# Antibody mutations at a loop of a GCN5-related N-acetyltransferase

The target is a GCN5-related N-acetyltransferase from Bacillota, and the sequence used may represent one domain of it. The site consists mostly of loop residues, with a neighboring strand at its edge.

Target sequence: MFHLTILDAICQLASEFTDTVGIGVGLNANYGKAQRLYVKHGFIPDGSGVWYRGCSLPVGAKAYNDDELALYFTKKL

Starting antibody Fv: VH: QVQLVQSGAEVKKPGASVKVSCKAFGYDFLYQAIHWVRQAPGQGLEWVGWISLKFGKTNYAQKFQGRVTMTRDTSISTAYMELSRLRSDDTAVYYCARPEGPDQGPDIWGQGTMVTVSS VL: DIQMTQSPSSVSASVGDRVTIACRASESVDDWLNWYQQRPGKAPQLLIYAASNIQSGVPSRFSGSGSGTDFTLTINSLQPEDFATYYCQQDLGRTETFGGGTKLEIK

In silico complex, binder last:
């Protein structure tokens, strides 16, 4: 409930300035609830693939499954 | 040709701020981070932090937290590092550098920018 | 922060010698350890990444080994251009850290 209220407010405020909002979401299990929440609110992957420590992660490259391993989502407002 | 080109030397007084630029050429600069590394005269290398160029996410060394700000302008393929409340021990050459990917060290380095802090 | 200790701080050697430089981390960095060469007045150059992978364009006389906390850079048959300062760097931690450097001087 608290997260839904904040997310709704962020989207309402952003719609005054842009037609798209983006967010990065961690991939490890600690972010599973956040991932589901954003999908339920119309966020979808932005198509840029996996990122690690500020870089696009090349296919076949290694990374730790830590909090820096992320996927980016966008939503049209 | 892949390269990073930095802004020119700066002389500053204690308490001032400096902003160094780093312009990327020859590659799609959004897909790699830019690291900043400094080297005081006669001293070793010291990591300052990195910035994600596409998203603007930053990660700073603890020593610089609260004094350093890294930004970028994606329209001109340029990263910036600003260091505030300068003191004499901030005198150093400041390098920007790019790793090819997150599992490698930086392989492309700028030429360095000398920042001198003196009264 | 993970502390990186290099030894020795300097070494004198002759062309043709084999030199080893050690780097120790205060806690395990697995194989997330890089080596750099810096010639006077120049930016650093990446030599070795992930402890043992030789960067493209680096001569085969350079090699890296180790994992965990103890790492070694080896230079076989020193050449005149190898007289420089060498740095190790860990990039496993949230913050990255360099060793203090090892200056390789001509004897």
């Amino acid at each position: 409930m608290f997260h839904l209220t904040i997310l709704d407010a962020i989207c309402q405020l952003a719609s005054e300035f842009t037609d798209t909002v983006g967010i990065g979401v961690g991939l490890n299990a600690n972010y599973g609830k956040a991932q589901r929440l954003y999908v339920k609110h119309g966020f979808i992957p932005d198509g840029s693939g996996v990122w690690y420590r500020g870089c696009s992660l090349p296919v076949g490259a290694k990374a730790y499954n830590d909090d820096e391993l992320a996927l980016y989502f966008t939503k049209k407002l | 040709q892949v390269q990073l080109v930095q802004s020119g030397a700066e002389v500053k007084k204690p308490g001032a701020s400096v902003k160094v630029s780093c312009k990327a050429f020859g590659y799609d600069f959004l897909y790699q981070a830019i690291h900043w590394v400094r080297q005081a005269p006669g001293q070793g290398l010291e990591w300052v932090g990195w910035i994600s160029l596409k998203f603007g996410k930053t990660n700073y060394a603890q020593k610089f937290q609260g004094r350093v700000t890294m930004t970028r302008d994606t329209s001109i393929s340029t990263a910036y590092m600003e260091l505030s409340r300068l003191r004499s021990d901030d005198t150093a050459v400041y390098y920007c550098a790019r790793p090819e990917g997150p599992d490698q060290g930086p392989d492309i380095w700028g030429q360095g920018t000398m920042v001198t802090v003196s009264s | 922060d993970i502390q990186m200790t290099q030894s020795p701080s300097s070494v004198s050697a002759s062309v043709g010698d084999r030199v080893t430089i050690a780097c120790r981390a205060s806690e395990s960095v697995d194989d997330w350890l890089n080596w750099y060469q810096q010639r006077p007045g120049k930016a650093p150059q990446l030599l070795i990444y992930a402890a043992s992978n030789i960067q493209s364009g680096v001569p085969s006389r350079f090699s890296g080994s180790g994992s965990g906390t103890d790492f070694t850079l080896t230079i076989n048959s020193l050449q005149p251009e190898d007289f420089a300062t060498y740095y190790c760097q860990q990039d496993l931690g949230r913050t990255e850290t360099f060793g203090g450097g090892t200056k390789l001087e001509i004897k």

The site centers on target residues W51 through P58. Antibody residues carry the prefix H: (heavy chain) or L: (light chain), target residues have none, and numbering is sequential along each chain. All structures and binding outcomes are predictions from a modeled interface, not measurements. Each round mutates the parent sequence, meaning the best design so far, and is compared with it.

## Round 1: H:W50→S/H:P102→D

H:W50 in CDR-H2 lies against R53 and G54, while H:P102 in CDR-H3 rests on Y52, C55 and L57. Replacing them with serine and aspartate gives a predicted loss, and the parent sequence stays. The variant cannot be placed reliably on the target. Small polar side chains probably give up the packing of the rings, although the effects of the two mutations cannot be separated.

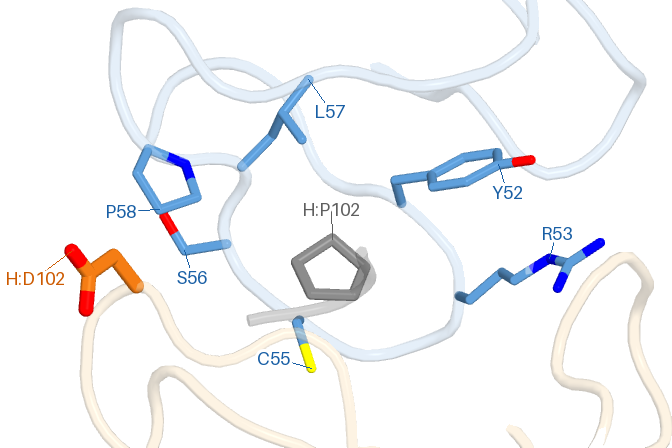
H:P102→D is laid onto the earlier design's pose near Y52, C55 and L57, with the old side chain gray, the new one orange and target residues blue. In every panel, a dashed line is a polar contact in that particular model; the discussion ignores those that don't recur across predictions.

## Round 2: H:F55→K

Lysine replaces H:F55, a CDR-H2 residue that meets the rings of W51 and Y72. The mutation is disfavored by the calculation and dropped. No dependable binding geometry emerges, but a flexible, charged side chain is plausibly a poor substitute in this aromatic cluster.

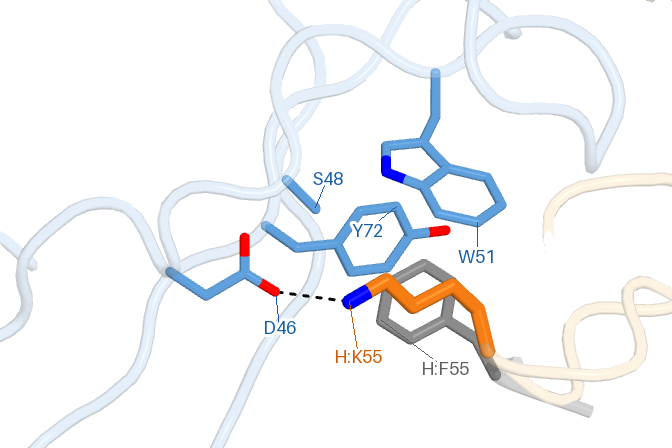
H:F55→K is shown with target residues D46, S48, W51 and Y72.

## Round 3: H:G101→P

H:G101 in CDR-H3, which only grazes C55, becomes proline. Predicted binding is weaker, so the glycine is retained. The variant's placement is uncertain. A proline directly before H:P102 may restrict the backbone and keep the loop from fitting the target.

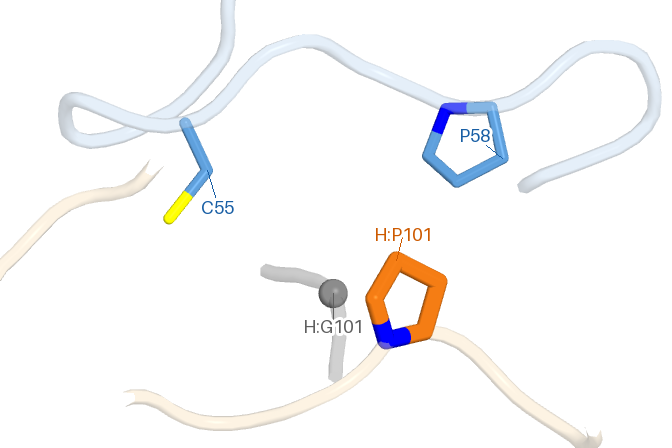
H:G101→P appears beside target residues C55 and P58.

## Round 4: H:L30→T/H:Y31→N/H:F55→G

In CDR-H1, H:L30 brushes W51, and H:Y31 contacts W51 and S56 while hydrogen bonding to S56 backbone to backbone. Both are mutated along with H:F55, the partner of W51 and Y72. The result is a poorer predicted binder and is set aside. Its contacts cannot be assigned with confidence. Loss of aromatic cover around W51 is a likely cause, though no single mutation can be blamed.

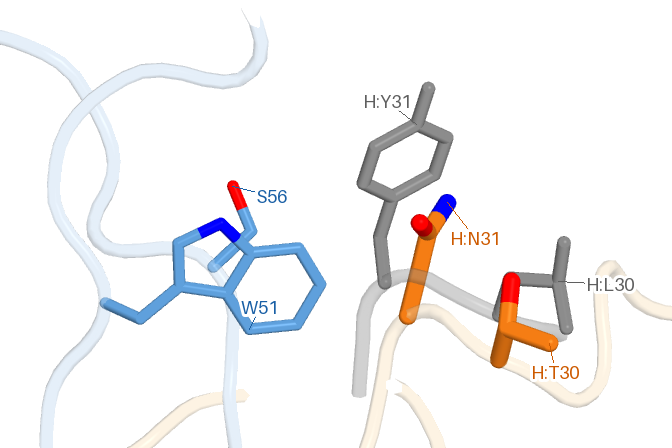
H:L30→T/H:Y31→N is shown with target residues W51 and S56.

## Round 5: H:F55→Y

This mutation adds a hydroxyl to the H:F55 ring that lies against W51 and Y72. It gives a predicted gain, and the variant becomes the parent sequence. H:Y55 keeps the aromatic contacts and forms hydrogen bonds to D46 and S48. Tyrosine appears to suit a patch where an aromatic surface has a polar rim.

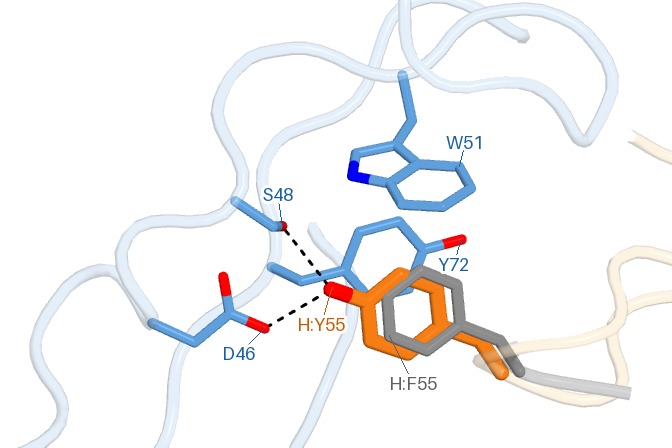
H:F55→Y is drawn among target residues D46, S48, W51 and Y72.

## Round 6: H:Q32→H

Histidine replaces H:Q32, a CDR-H1 residue in marginal contact with G54 and C55. The change is predicted to be damaging and is not adopted in this round. H:H32 makes the same faint contacts, so they do not explain the loss.

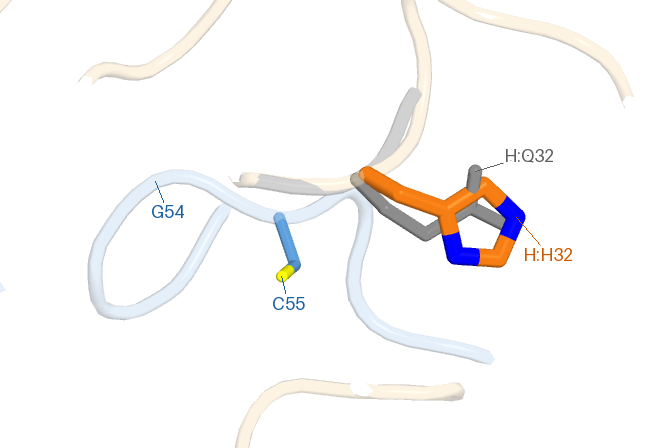
H:Q32→H is shown near target residues G54 and C55.

## Round 7: H:S52→T

H:S52 in CDR-H2 sits directly against G54, and threonine adds a methyl group to it. A large predicted loss follows, and serine stays. The model finds no convincing arrangement of the complex. Because G54 has no side chain, the antibody can approach closely here, which may leave no room for a branched residue.

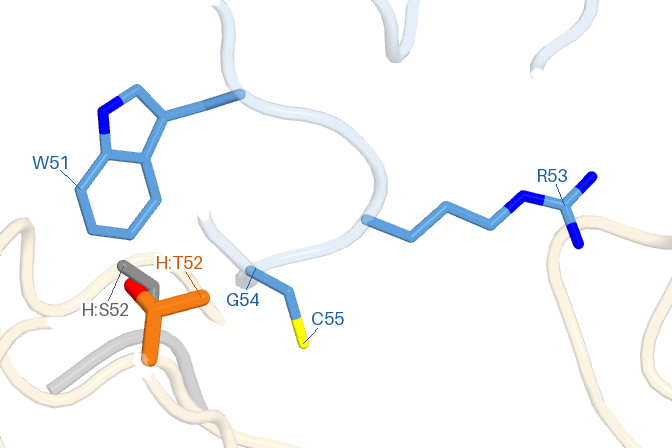
H:S52→T is laid onto the earlier design's pose beside W51, R53, G54 and C55.

## Round 8: L:D91→Y

L:D91 in CDR-L3, whose backbone hydrogen bonds to R53, becomes tyrosine. The variant is a better predicted binder and takes over as the parent sequence. L:Y91 keeps the backbone bond and adds no target contact, so the contacts leave the gain unexplained. An indirect effect on the antibody's own loop packing is possible.

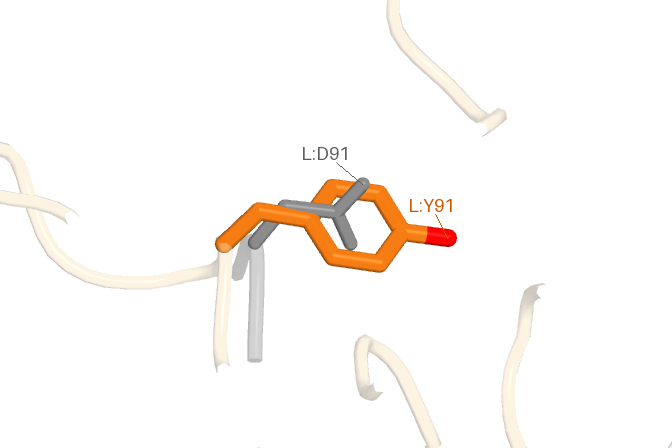
L:D91→Y is shown alone, with no target residue near enough to be drawn.

## Round 9: H:W50→M/H:D103→Y

Methionine replaces H:W50 next to R53 and G54, and tyrosine replaces H:D103, a CDR-H3 residue that skims A61 and K62. Predicted binding is much weaker, and both mutations are discarded. No reliable pose is available. Like round 1, this suggests a need for the broad tryptophan ring, but each round includes another mutation that could be responsible.

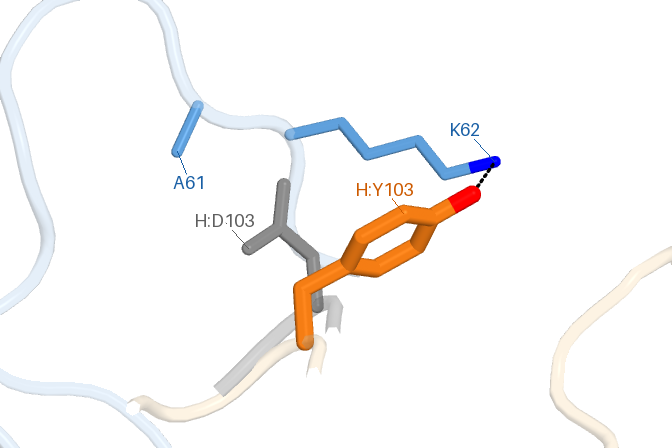
H:D103→Y appears with target residues A61 and K62.

## Round 10: H:Y55→F

H:Y55, which contacts W51 and Y72 and hydrogen bonds to D46 and S48, reverts to phenylalanine. The calculation disfavors the reversion, and tyrosine remains. H:F55 preserves the ring contacts but loses the hydrogen bonds. This mirrors round 5 and supports the inference that the hydroxyl supplies the advantage.

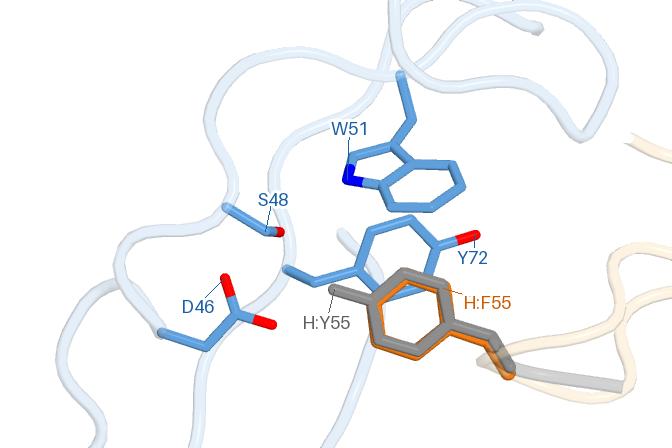
H:Y55→F is shown with target residues D46, S48, W51 and Y72.

## Round 11: H:P106→L/L:L92→Y

H:P106 in CDR-H3 has no persistent contact with the target, whereas L:L92 in CDR-L3 touches Y64 and bonds to R53 through its backbone. Mutating them to leucine and tyrosine is predicted to be advantageous, and both changes enter the parent sequence.

H:L106 still makes no lasting contact, and L:Y92 keeps the same partners. Elsewhere, H:D103 gains a hydrogen bond to the K62 backbone. An aromatic neighbor may suit Y64, or removing the proline may let CDR-H3 settle differently, but the paired change cannot distinguish these explanations.

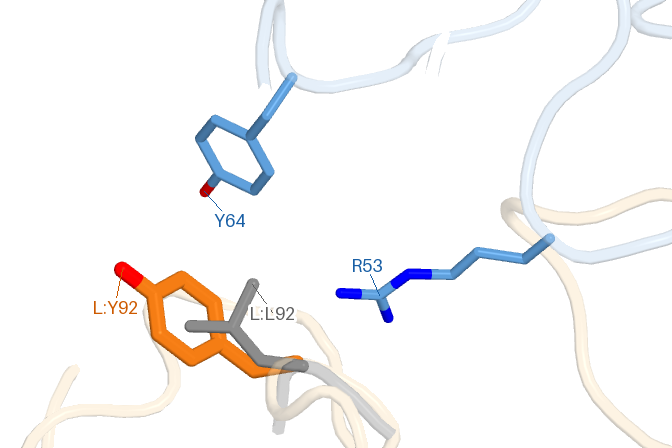
L:L92→Y is drawn beside target residues R53 and Y64.

## Round 12: H:Y31→K/H:Q32→H

Lysine replaces H:Y31, which lies against W51 and S56, and histidine replaces H:Q32 at the fringe of G54 and C55. Predicted binding is essentially unchanged, and the parent sequence is kept. H:K31 loses W51 but retains the packing and backbone hydrogen bond with S56, while H:H32 remains peripheral. The ring at H:31 thus seems dispensable. The contacts do not show why the loss seen with H:Q32→H in round 6 is absent here.

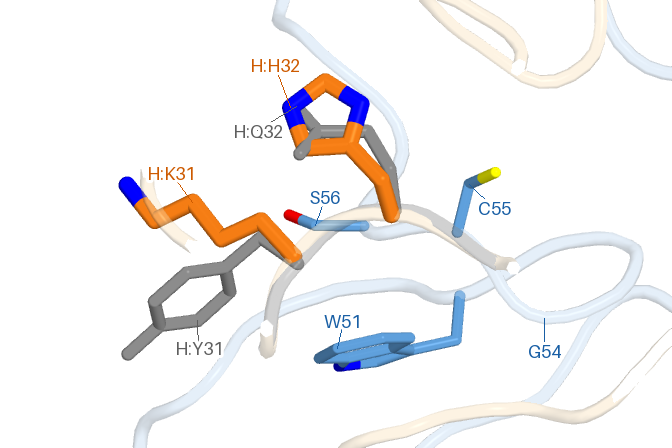
H:Y31→K/H:Q32→H is shown with target residues W51, G54, C55 and S56.

## Round 13: H:Q32→H/H:K54→R/H:G101→S

This round alters each heavy-chain CDR. H:Q32 lightly touches G54 and C55, H:K54 leans on W51, and H:G101 just reaches C55. The combination is favored by the calculation and becomes the parent sequence.

H:R54 stays on W51 and adds a salt bridge to D46, H:S101 now meets P58, and H:H32 keeps only marginal contacts. Arginine's longer reach and serine's added surface are plausible contributors, although neither is tested alone. Histidine is carried forward without evidence that it helps.

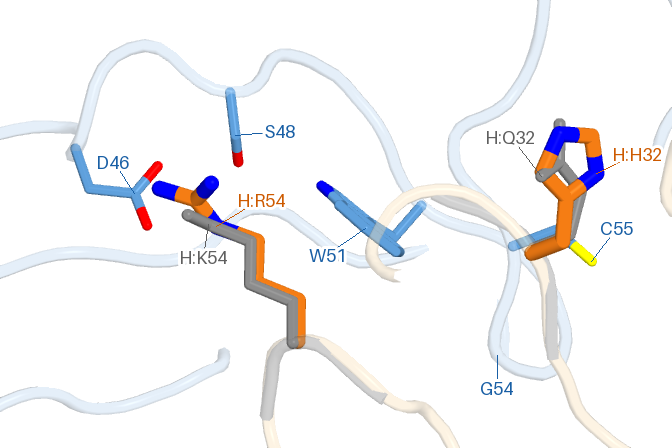
H:Q32→H/H:K54→R appears with target residues D46, S48, W51, G54 and C55.

## Round 14: H:Y31→K

In the current parent sequence, H:Y31 contacts S56 and pairs with its backbone but no longer rests on W51. Lysine is predicted to be tolerated, with no clear gain or loss, so tyrosine stays. H:K31 preserves the S56 interactions, as expected if they depend mainly on the backbone. The salt bridge from H:R54 to D46 disappears, which cautions against crediting that bridge alone for round 13.

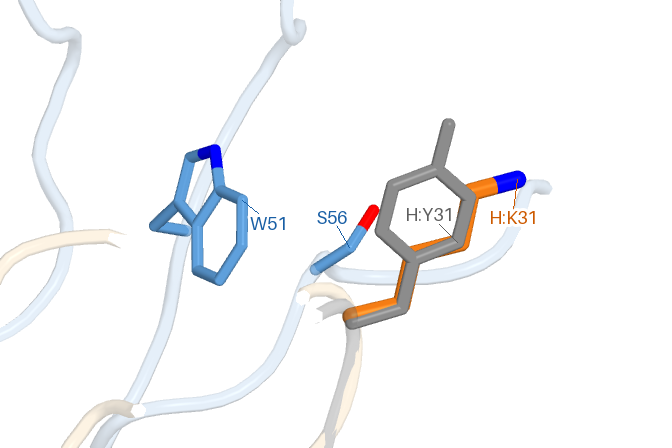
H:Y31→K is shown near target residues W51 and S56.

## Round 15: H:A33→Y/L:Y92→I

H:A33 in CDR-H1 fits against G54, with a hydrogen bond between their backbones, and L:Y92 engages R53 and Y64. With tyrosine and isoleucine in their places, the variant is a far poorer predicted binder and is rejected.

L:I92 keeps the same partners, but H:Y33 loses G54 and its backbone bond, touching R53 and C55 instead. H:W50 also leaves G54, and H:Y55 loses S48 and W51. New contacts from H:Y31 to S48 and from H:S52 to the G54 backbone evidently do not compensate. The pattern suggests that bulk at H:33 displaces the target loop, although a cost from the light-chain mutation cannot be excluded.

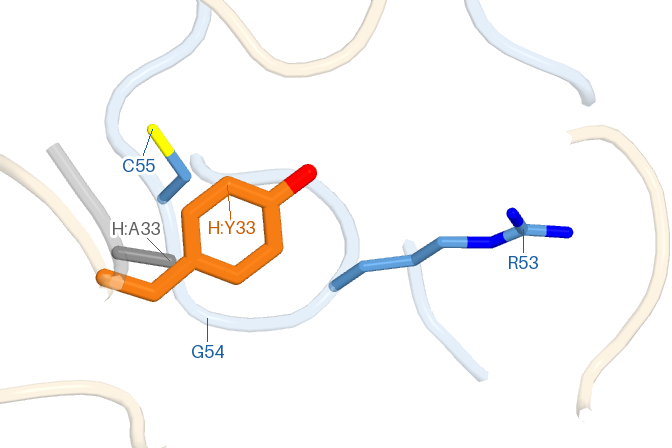
H:A33→Y is drawn with target residues R53, G54 and C55.

## Round 16: H:S52→W

Tryptophan replaces the small H:S52 next to G54. The mutation is predicted to be severely damaging, and the parent sequence stands. H:W52 contacts both W51 and G54, while H:Y55 loses its hydrogen bond to S48. Together with the threonine result, this points to a tight space in which added volume disturbs the fit, even when it creates new contact.

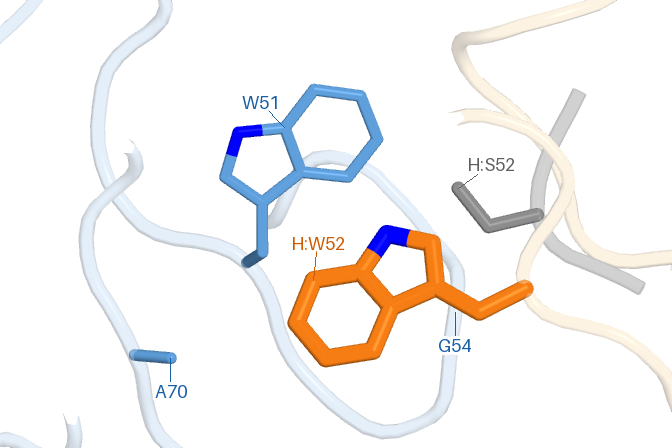
H:S52→W is shown beside target residues W51, G54 and A70.

## Round 17: L:G93→S

L:G93 in CDR-L3, in glancing contact with R53, becomes serine. The calculation is neutral toward the change, and glycine is retained. L:S93 is just as peripheral, which suggests that a small side chain fits here but finds nothing useful to engage.

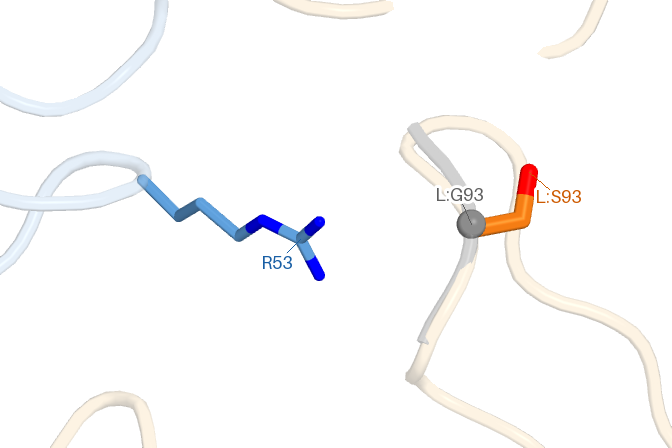
L:G93→S appears with target residue R53.

## The final design

The best design is the parent sequence established in round 13, and its predicted binding is far stronger than that of the start. It carries H:Q32→H/H:K54→R/H:F55→Y/H:G101→S/H:P106→L and L:D91→Y/L:L92→Y, and its interface is modeled with confidence.

Final sequence: VH: QVQLVQSGAEVKKPGASVKVSCKAFGYDFLYHAIHWVRQAPGQGLEWVGWISLRYGKTNYAQKFQGRVTMTRDTSISTAYMELSRLRSDDTAVYYCARPESPDQGLDIWGQGTMVTVSS VL: DIQMTQSPSSVSASVGDRVTIACRASESVDDWLNWYQQRPGKAPQLLIYAASNIQSGVPSRFSGSGSGTDFTLTINSLQPEDFATYYCQQYYGRTETFGGGTKLEIK

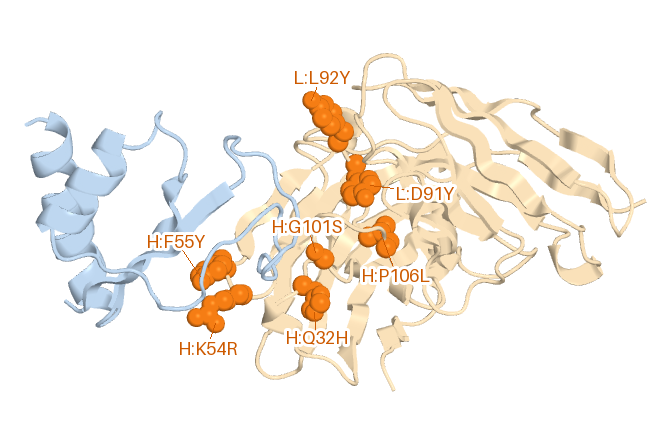
The final complex is shown with the target pale blue, the antibody pale orange and the side chains that differ from the start as orange spheres.

## What the target wants from a binder

The predictions favor a close fit around G54, supported by backbone hydrogen bonds from H:31 to S56, from H:33 to G54, and from L:91 and L:92 to R53. Small residues suit the center, most clearly serine at H:52 and probably alanine at H:33. H:W50 covers R53 and G54, and H:P102 meets Y52, C55 and L57. Both appear worth keeping, although neither is mutated alone.

Around this center, the clearest preference is for tyrosine at H:55, whose ring meets W51 and Y72 while its hydroxyl reaches D46 and S48. Tyrosine is also favored over aspartate at L:91, for reasons the contacts do not reveal. H:R54, H:S101, H:L106 and L:Y92 are supported only as parts of combinations. H:D103, L:D30 and L:W32 cover the stretch from A61 to Y64 in the final model, but their individual preferences are untested. Lysine at H:31 and serine at L:93 make little predicted difference.

The predictions argue against enlarging H:52, removing the ring or hydroxyl at H:55, and placing proline at H:101. With less certainty, they also disfavor a bulky residue at H:33 and the loss of tryptophan at H:50.